Acidic and basic side chains lie close together at this site on an HD domain-containing protein from Heliobacteriaceae, mixed with aromatic rings and loop prolines. An antibody Fv binding here has to pay for stripping water from those charges, and a side chain that approaches one may meet its opposite next door. All structures and outcomes below came from a computational model, and real binding may differ.

Target sequence: MQLHADQERKLSKNEMLYCSERRRPYVGHLLAVASMLIECGRPEEEVIAALLHDAVEDQGGRAMAEKIASLFGQDVRDLVLECSDADDTPKPPWLERKQKYLAHLEEASTGALYVSLADKIHNGRSLLHDIERYGEEVWSRFHATKEQTLWYYDEFSKVIRRRLPDEVLVREVTQIVKELHRISSLK

Starting Fv: VH: QVQLVQSGAEVKKPGSSVKVSCKASGGIFIIHAFSWVRQAPGQGLEWMGGIIVEFGITNYAQKFQGRVTITADESTSTAYMELSSLRSEDTAVYYCARLKSYGESPYSLDEYYPDIWGQGTTVTVSS VL: QSALTQPASVSASPGQSITISCTGTSSDIGGGGYVSWYQQHPGKAPKLLIFDVDQRASGVSHRFSGSKSGNTASLTISGLQAEDEADYYCASSSSSTPIVFGTGTKVTVL

Modelled complex:
């Protein structure tokens, strides 16, 4: 809810209508993911889970999951956990964890697939936008290489197309993956 | 090749505030995240908080919540840490560090690790 | 909020191998937390050695290796050299903190 707060004190009225693309609040991401699920007619529990989908990973685990269960019910807690990489076993290296997650998506609930799809779409759009604005240095934010990230988006799109073959939103992630490959090969 | 250069040593009285700067060069500042880590004399490293510059997202260690403010100024490529209500136990070397994300998303509050560190700023709090 | 536990000091002769433990809980290292390791020479800033449990940072000697089992991460320095004399810190995440450091280990080369 703190969109553009840092910059508003110095902007004219017209400049405030052209929001800085560099300042995308985290709440904007959560709302975008939730909005996609609402437009797809998904149930309230999935929309709530979308708003909370990073909470367990970002806030460090089990205490947050139990708070979610207390406030929103176990169905929402279970869905949020289903959407995250967090688990009780020692984490393997990045590649192995992403392979495990992709294998999990093969078996995931429809709700988790929709949250994951919307999340990947918004992350992918933002990545494309940032690469266009800032160039190749954007890849240095992450420990994963460009090639690993492209591989991950490729594999994600394959699973989601198979699991949600009639969902029109799947076309958007497919186009994002295609565009990521195009912009990466030009450089 | 990002390099972090911090402001100079400070001597402060109890009850005052200190604001330490961390100027980044050799990269595009807005796309990165930064942390502040302190080290009291003879002690270990203690995470204080961090900022994701592009989104203005901050996260503070519970111990410092309410006393620490972390900000960034894109026009000067500089991150800041301000610690208020200083006590003698706040005497330490304060480091800034650039973070890399273990995650896949620029929006995520995923786990991070410091990969590039500033030279440190000594803050001494004495009466 | 709790620091990860490391031995206060470890010493060995040049050419020997040492292992530094970093013990947490099921809420951090044992709960899937990523692990990184830092070297700090006296008067200097920390330097990244290892990230993602066992991945060496660019330019770091293959004499440094990392591993993790259960609630404990380990840094091994093989072929100990005089310049390895420094303080070493592990770091991970916990349920309450994105970054939590270990207590630190002073390595002495005899």
């Amino acid at each position: 809810m703190q969109l553009h707060a840092d910059q508003e004190r110095k902007l004219s009225k017209n400049e405030m209508l052209y929001c800085s693309e560099r300042r995308r609040p985290y709440v904007g991401h959560l709302l975008a993911v939730a909005s996609m699920l609402i437009e797809c007619g998904r149930p309230e529990e999935e929309v709530i889970a979308a708003l909370l989908h990073d909470a367990v990973e970002d806030q460090g685990g089990r205490a947050m999951a139990e708070k979610i269960a207390s406030l929103f019910g176990q169905d929402v807690r279970d869905l949020v956990l289903e959407c995250s990489d967090a688990d009780d076993t020692p984490k393997p290296p990045w590649l192995e964890r992403k392979q495990k997650y992709l294998a999990h998506l093969e078996e995931a609930s429809t709700g988790a697939l929709y949250v994951s799809l919307a999340d990947k779409i918004h992350n992918g759009r933002s990545l494309l936008h940032d690469i266009e604005r800032y160039g190749e240095e954007v890849w240095s934010r992450f420990h994963a290489t460009k090639e690993q990230t492209l591989w991950y988006y490729d594999e994600f799109s394959k699973v989601i197309r198979r699991r949600l073959p009639d969902e029109v939103l799947v076309r958007e992630v497919t186009q994002i993956v295609k565009e990521l490959h195009r912009i990466s090969s030009l450089k | 090749q990002v390099q972090l250069v911090q402001s100079g040593a400070e001597v402060k009285k109890p009850g005052s505030s200190v604001k330490v700067s961390c100027k980044a060069s050799g990269g595009i500042f807005i796309i990165h995240a930064f942390s502040w880590v302190r080290q009291a004399p003879g002690q270990g490293l203690e995470w204080m908080g961090g900022i994701i510059v592009e989104f203005g997202i901050t996260n503070y260690a519970q111990k410092f919540q309410g006393r620490v403010t972390i900000t960034a100024d894109e026009s000067t490529s500089t991150a800041y840490m301000e610690l208020s209500s200083l006590r003698s136990e706040d005497t330490a070397v304060y480091y800034c560090a650039r973070l890399k994300s273990y995650g896949e998303s620029p929006y995520s509050l995923d786990e991070y690790y410091p990969d590039i560190w500033g030279q440190g700023t000594t803050v001494t709090v004495s009466s | 909020q709790s620091a990860l536990t490391q031995p206060a000091s470890v010493s060995a002769s040049p050419g020997q191998s040492i292992t530094i433990s970093c013990t947490g809980t099921s809420s951090d290292i044992g709960g899937g937390g990523y692990v990184s390791w830092y070297q700090q020479h006296p008067g200097k800033a920390p330097k990244l050695l290892i990230f993602d449990v066992d991945q060496r940072a660019s330019g770091v000697s293959h004499r440094f290796s990392g591993s993790k089992s259960g609630n404990t991460a380990s840094l091994t320095i093989s072929g100990l050299q005089a310049e390895d004399e420094a303080d070493y810190y592990c770091a991970s995440s916990s349920s309450s903190t994105p970054i939590v450091f270990g207590t630190g280990t002073k390595v002495t080369v005899l």

Residues are numbered sequentially along each chain, without an antibody numbering scheme. At the start, heavy-chain CDR-H3 made much of the interface, reaching the target's D58, K120 and H143, while CDR-H1 lay against its Y134 and E137. Each mutant was built on the best design so far, the incumbent, and compared with it.

Heavy-chain D110H left predicted affinity about the same and was not kept. The CDR-H3 aspartate had sat near the target's like-charged E57 and D58, whereas histidine hydrogen-bonded to the E57 backbone. Any relief from repulsion may have been offset elsewhere, since heavy-chain K100 lost its hydrogen bond to the target's S140 backbone.

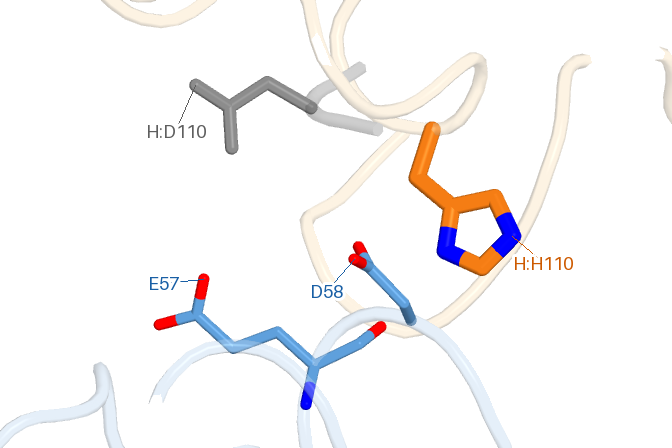
Heavy-chain D110H near the target's E57 and D58, with the old binder laid onto the new pose, the old side chain gray, the new one orange and target residues blue. In every panel, a dashed line is a polar contact in that particular model; the text goes by what most predictions agree on, which may be fewer bonds.

Heavy-chain P106S with D110E was predicted to weaken binding. Proline had grazed the target's S126, R141 and F142, while serine brushed only F142, and the longer acid at 110 made just marginal contact with the target's D58 and K91. Heavy-chain Y107 also lost its hold on the target's H122 and S126. Removing proline may have loosened CDR-H3, but the two substitutions could not be judged separately.

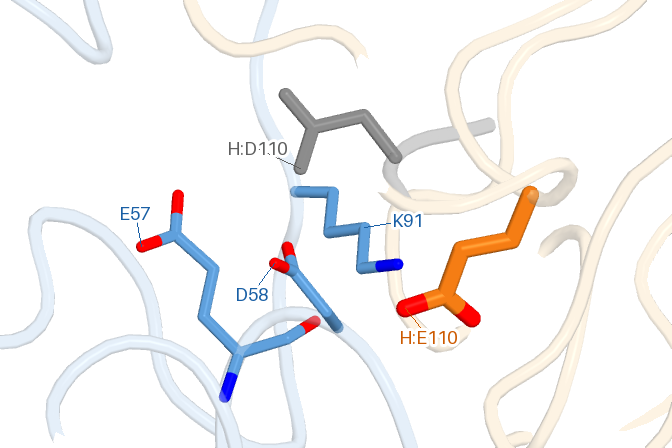
Heavy-chain D110E with the target's E57, D58 and K91, the old binder laid onto the new pose.

With heavy-chain S101R, predicted affinity decreased sharply. This CDR-H3 serine had formed backbone-to-backbone hydrogen bonds with the target's R141 and H143, and the mutant could not be placed with confidence. Such pairing brings chains very close, so arginine may have been too bulky, with its charge unwelcome beside R141.

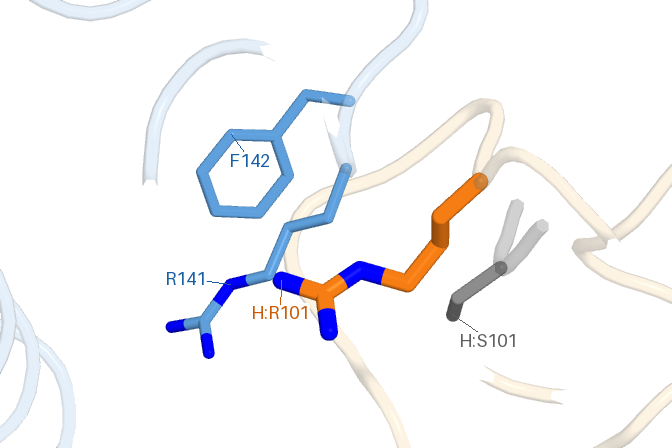
Heavy-chain S101R beside the target's R141 and F142.

Heavy-chain I31E together with E104D also caused a large decrease in predicted affinity. I31 in CDR-H1 had packed against the target's Y134, E137 and V138, and E104 in CDR-H3 had formed a salt bridge with its K120. No reliable pose emerged. An acid in a hydrophobic contact beside E137 could have been costly, as could a shortened reach toward K120, but neither was tested alone.

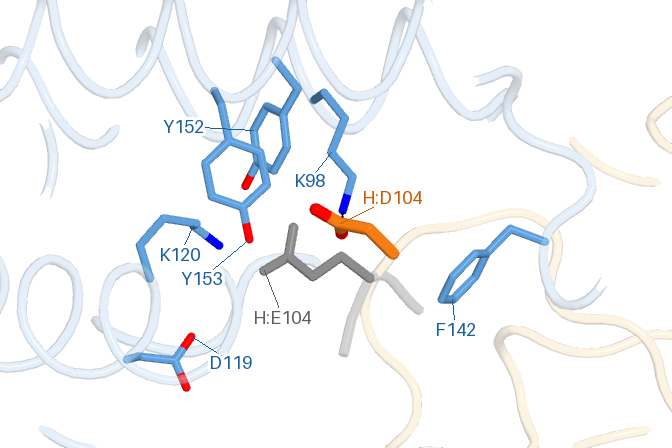
Heavy-chain E104D among the target's K98, D119, K120, F142, Y152 and Y153.

Heavy-chain Y113T plus light-chain G32S increased predicted affinity. In CDR-H3, threonine replaced tyrosine's packing on the target's H143 with a hydrogen bond. In CDR-L1, serine rested against the target's K91, which glycine had scarcely reached. Heavy-chain R98 also gained a salt bridge to the target's E137. Small polar groups may have suited these polar partners, though the credit belonged to the pair. Both substitutions passed into the new incumbent.

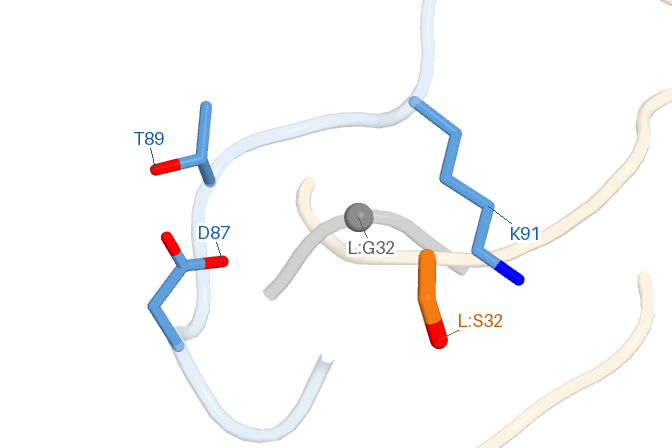
Light-chain G32S near the target's D87, T89 and K91.

Light-chain G31Y made no appreciable difference to predicted binding and was set aside. The CDR-L1 glycine had shared a backbone hydrogen bond with the target's K91, whereas tyrosine only skimmed that residue. The added ring apparently found nothing substantial to pack against.

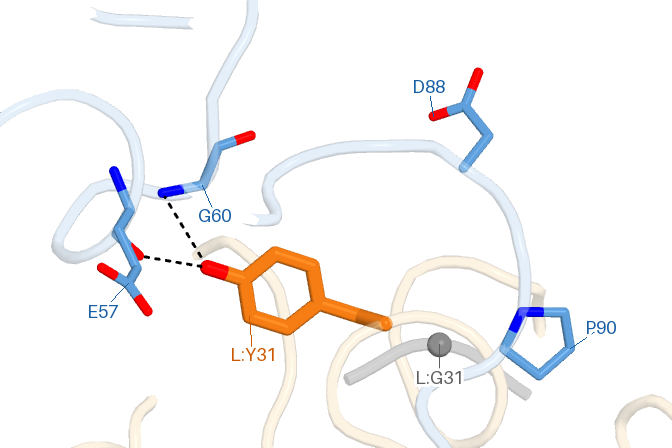
Light-chain G31Y with the target's E57, G60, D88 and P90.

Predicted affinity decreased when heavy-chain E54L was combined with E111Q. In CDR-H2, leucine removed a like charge near the target's D130, packed on its R24 and hydrogen-bonded to that residue's backbone. At 111 in CDR-H3, both side chains were only in slight contact with the target's K91. These local changes did not explain the decrease, although the salt bridge from heavy-chain R98 to the target's E137 disappeared.

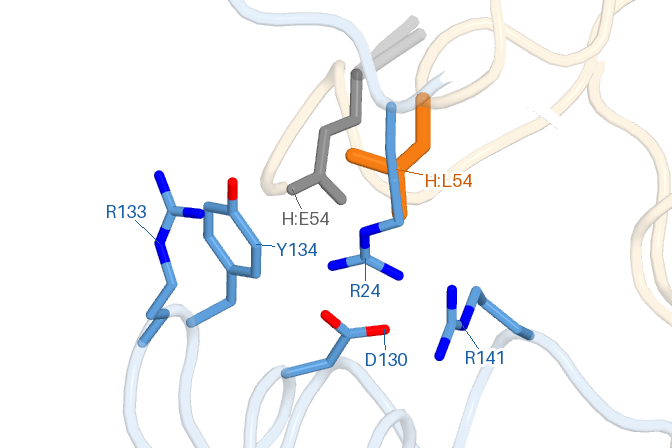
Heavy-chain E54L among the target's R24, D130, R133, Y134 and R141.

Light-chain I29F was predicted to strengthen binding. The CDR-L1 isoleucine had made no consistent contact, but phenylalanine packed on the target's T89 and P90. Light-chain V53 and K68 also settled against the target's P93 and P90, respectively, though light-chain G31 lost its backbone bond to the target's K91. Aromatic rings stack well on proline, and this one probably drew the light chain onto the proline-rich loop. The mutant became the incumbent.

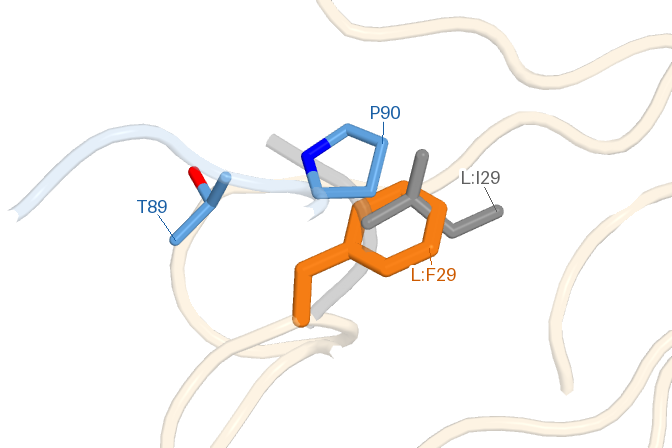
Light-chain I29F at the target's T89 and P90, with the old binder laid onto the new pose.

Heavy-chain E54L, now paired with light-chain F51Y, left predicted affinity essentially unchanged, and neither was retained. Leucine gave up both a salt bridge to the target's R141 and the repulsion from its D130, and again bonded to the R24 backbone. At framework position 51, either ring packed on the target's H143. This cast some suspicion on E111Q for the earlier decrease, but the incumbent and the accompanying substitution both differed.

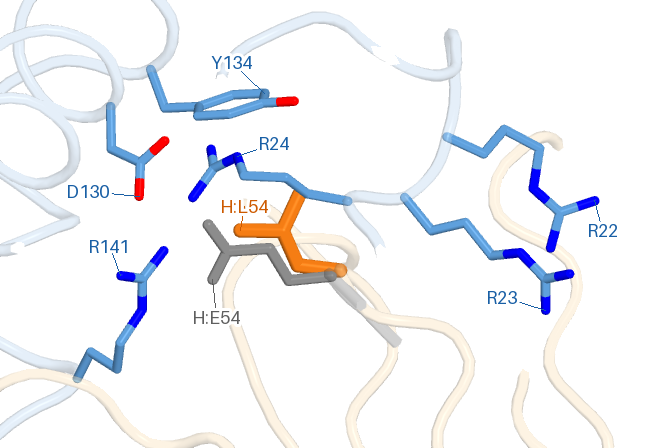
Heavy-chain E54L with the target's R22, R23, R24, D130, Y134 and R141.

Heavy-chain E54D alone was likewise neutral for predicted binding. The shorter acid formed a salt bridge with the target's R24 in place of R141 and stayed close to its D130. One arginine partner seemed as good as the other, and the incumbent kept its glutamate.

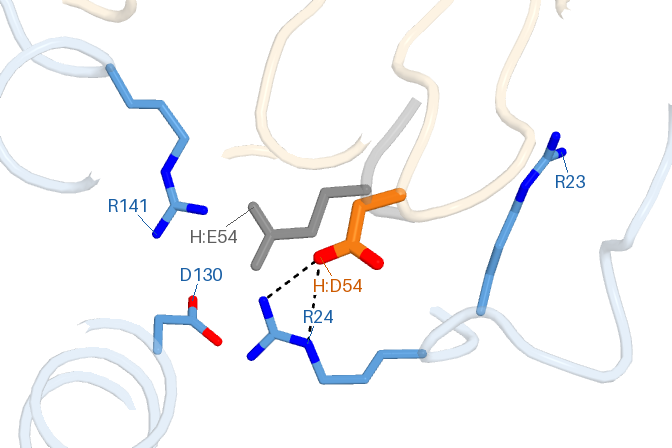
Heavy-chain E54D near the target's R23, R24, D130 and R141.

Heavy-chain R98S decreased predicted affinity. In this incumbent, the arginine at the base of CDR-H3 had only grazed the target's E137 and S140, and serine made no lasting contact. So little was lost directly that the cause was unclear. Arginine may have supported the loop's shape or attracted E137, its salt-bridge partner in an earlier model.

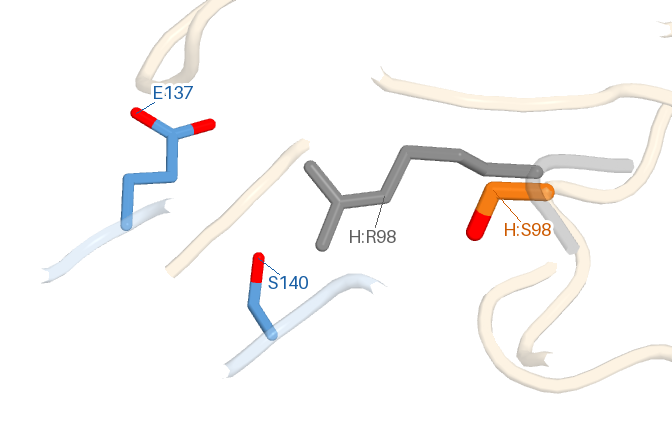
Heavy-chain R98S with the target's E137 and S140.

Predicted affinity held steady with light-chain S32Y, so serine stayed. It had by now only a light touch on the target's K91, whereas tyrosine packed on P90. Light-chain F29 already covered that proline, so another ring may have had little to add.

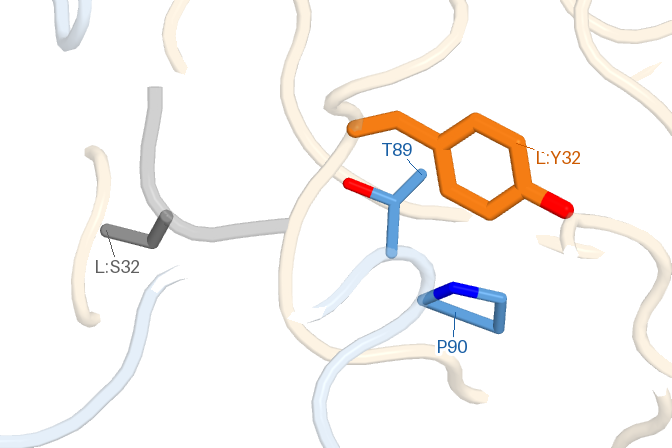
Light-chain S32Y near the target's T89 and P90, with the old binder laid onto the new pose.

Heavy-chain F55L with light-chain D52F had little net effect on predicted binding and was not adopted. In CDR-H2, leucine lost most of phenylalanine's packing on the target's R24. In CDR-L2, aspartate had formed a salt bridge with the target's R97 and a hydrogen bond to its W94 backbone, while phenylalanine packed on W94, H143 and A144. New nonpolar contact may have balanced the losses.

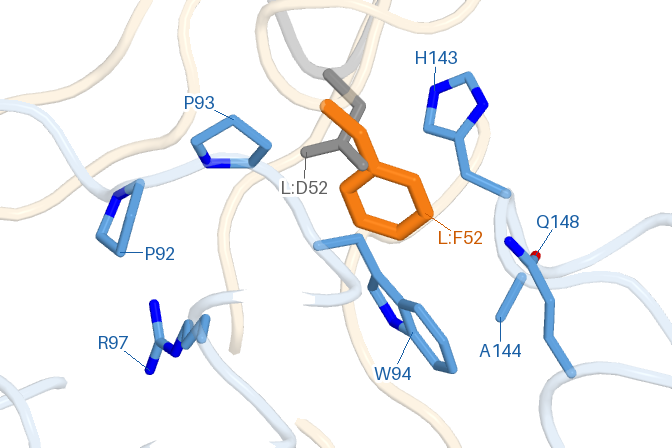
Light-chain D52F among the target's P93, W94, R97, H143 and A144.

Heavy-chain G103E increased predicted affinity. The CDR-H3 glycine had just brushed the target's F142, but glutamate formed salt bridges with its R97 and K98, and the backbone of heavy-chain Y102 gained a hydrogen bond to R97. Attraction to these neighboring bases apparently outweighed repulsion from the target's nearby D85. This mutant took over as incumbent.

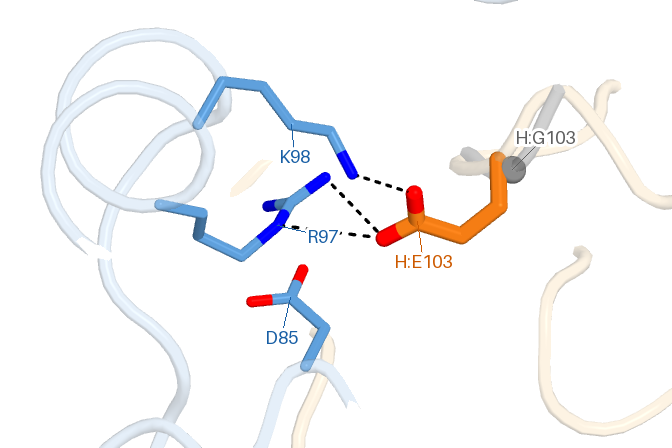
Heavy-chain G103E with the target's D85, R97 and K98.

Heavy-chain F55Y neither strengthened nor weakened predicted binding noticeably, and the incumbent stood. Both rings lay against the target's R24, and the added hydroxyl found no evident partner.

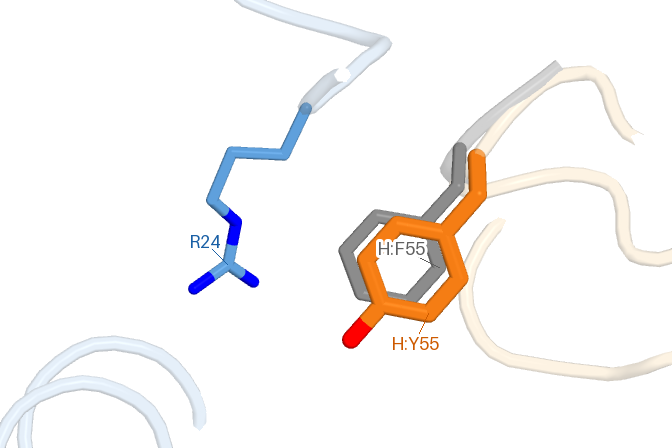
Heavy-chain F55Y beside the target's R24.

The best design overall carried heavy-chain G103E and Y113T with light-chain I29F and G32S. Its interface was modelled with confidence, and its predicted affinity was far higher than at the start.

Final Fv: VH: QVQLVQSGAEVKKPGSSVKVSCKASGGIFIIHAFSWVRQAPGQGLEWMGGIIVEFGITNYAQKFQGRVTITADESTSTAYMELSSLRSEDTAVYYCARLKSYEESPYSLDEYTPDIWGQGTTVTVSS VL: QSALTQPASVSASPGQSITISCTGTSSDFGGSGYVSWYQQHPGKAPKLLIFDVDQRASGVSHRFSGSKSGNTASLTISGLQAEDEADYYCASSSSSTPIVFGTGTKVTVL

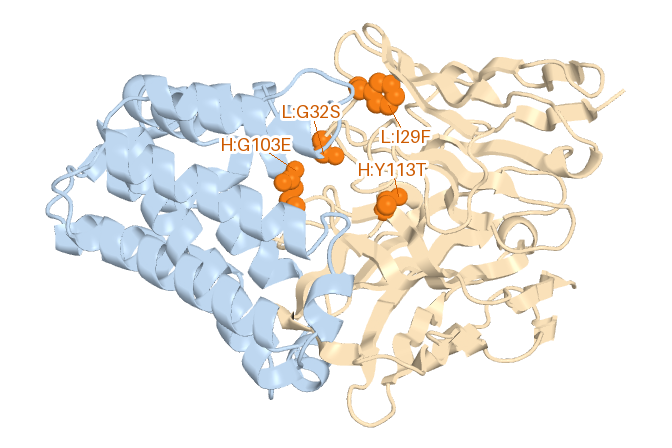
The whole final complex, with the target pale blue, the binder pale orange and the side chains that differ from the start as orange spheres.

For this target, the predictions most clearly favored an acid at heavy-chain 103, facing the target's R97 and K98, and an aromatic ring at light-chain 29, lying on its T89 and P90. They also favored keeping a small residue at heavy-chain 101 for backbone pairing with the target's R141 and H143, and arginine at heavy-chain 98. Threonine at heavy-chain 113 with serine at light-chain 32 was supported only as a pair, as was keeping hydrophobic heavy-chain I31 on the target's Y134 and V138 with heavy-chain E104 reaching its K120.

The changes to avoid, by these predictions, were a bulky base at heavy-chain 101, serine at heavy-chain 98, and the heavy-chain combinations I31E with E104D, P106S with D110E, and E54L with E111Q. Heavy-chain 54 and 55 otherwise tolerated some variety, and tyrosine at light-chain 31 or 32 added little. The clearest predicted gains came where a residue that had hardly reached the target acquired a side chain matched to the surface in front of it.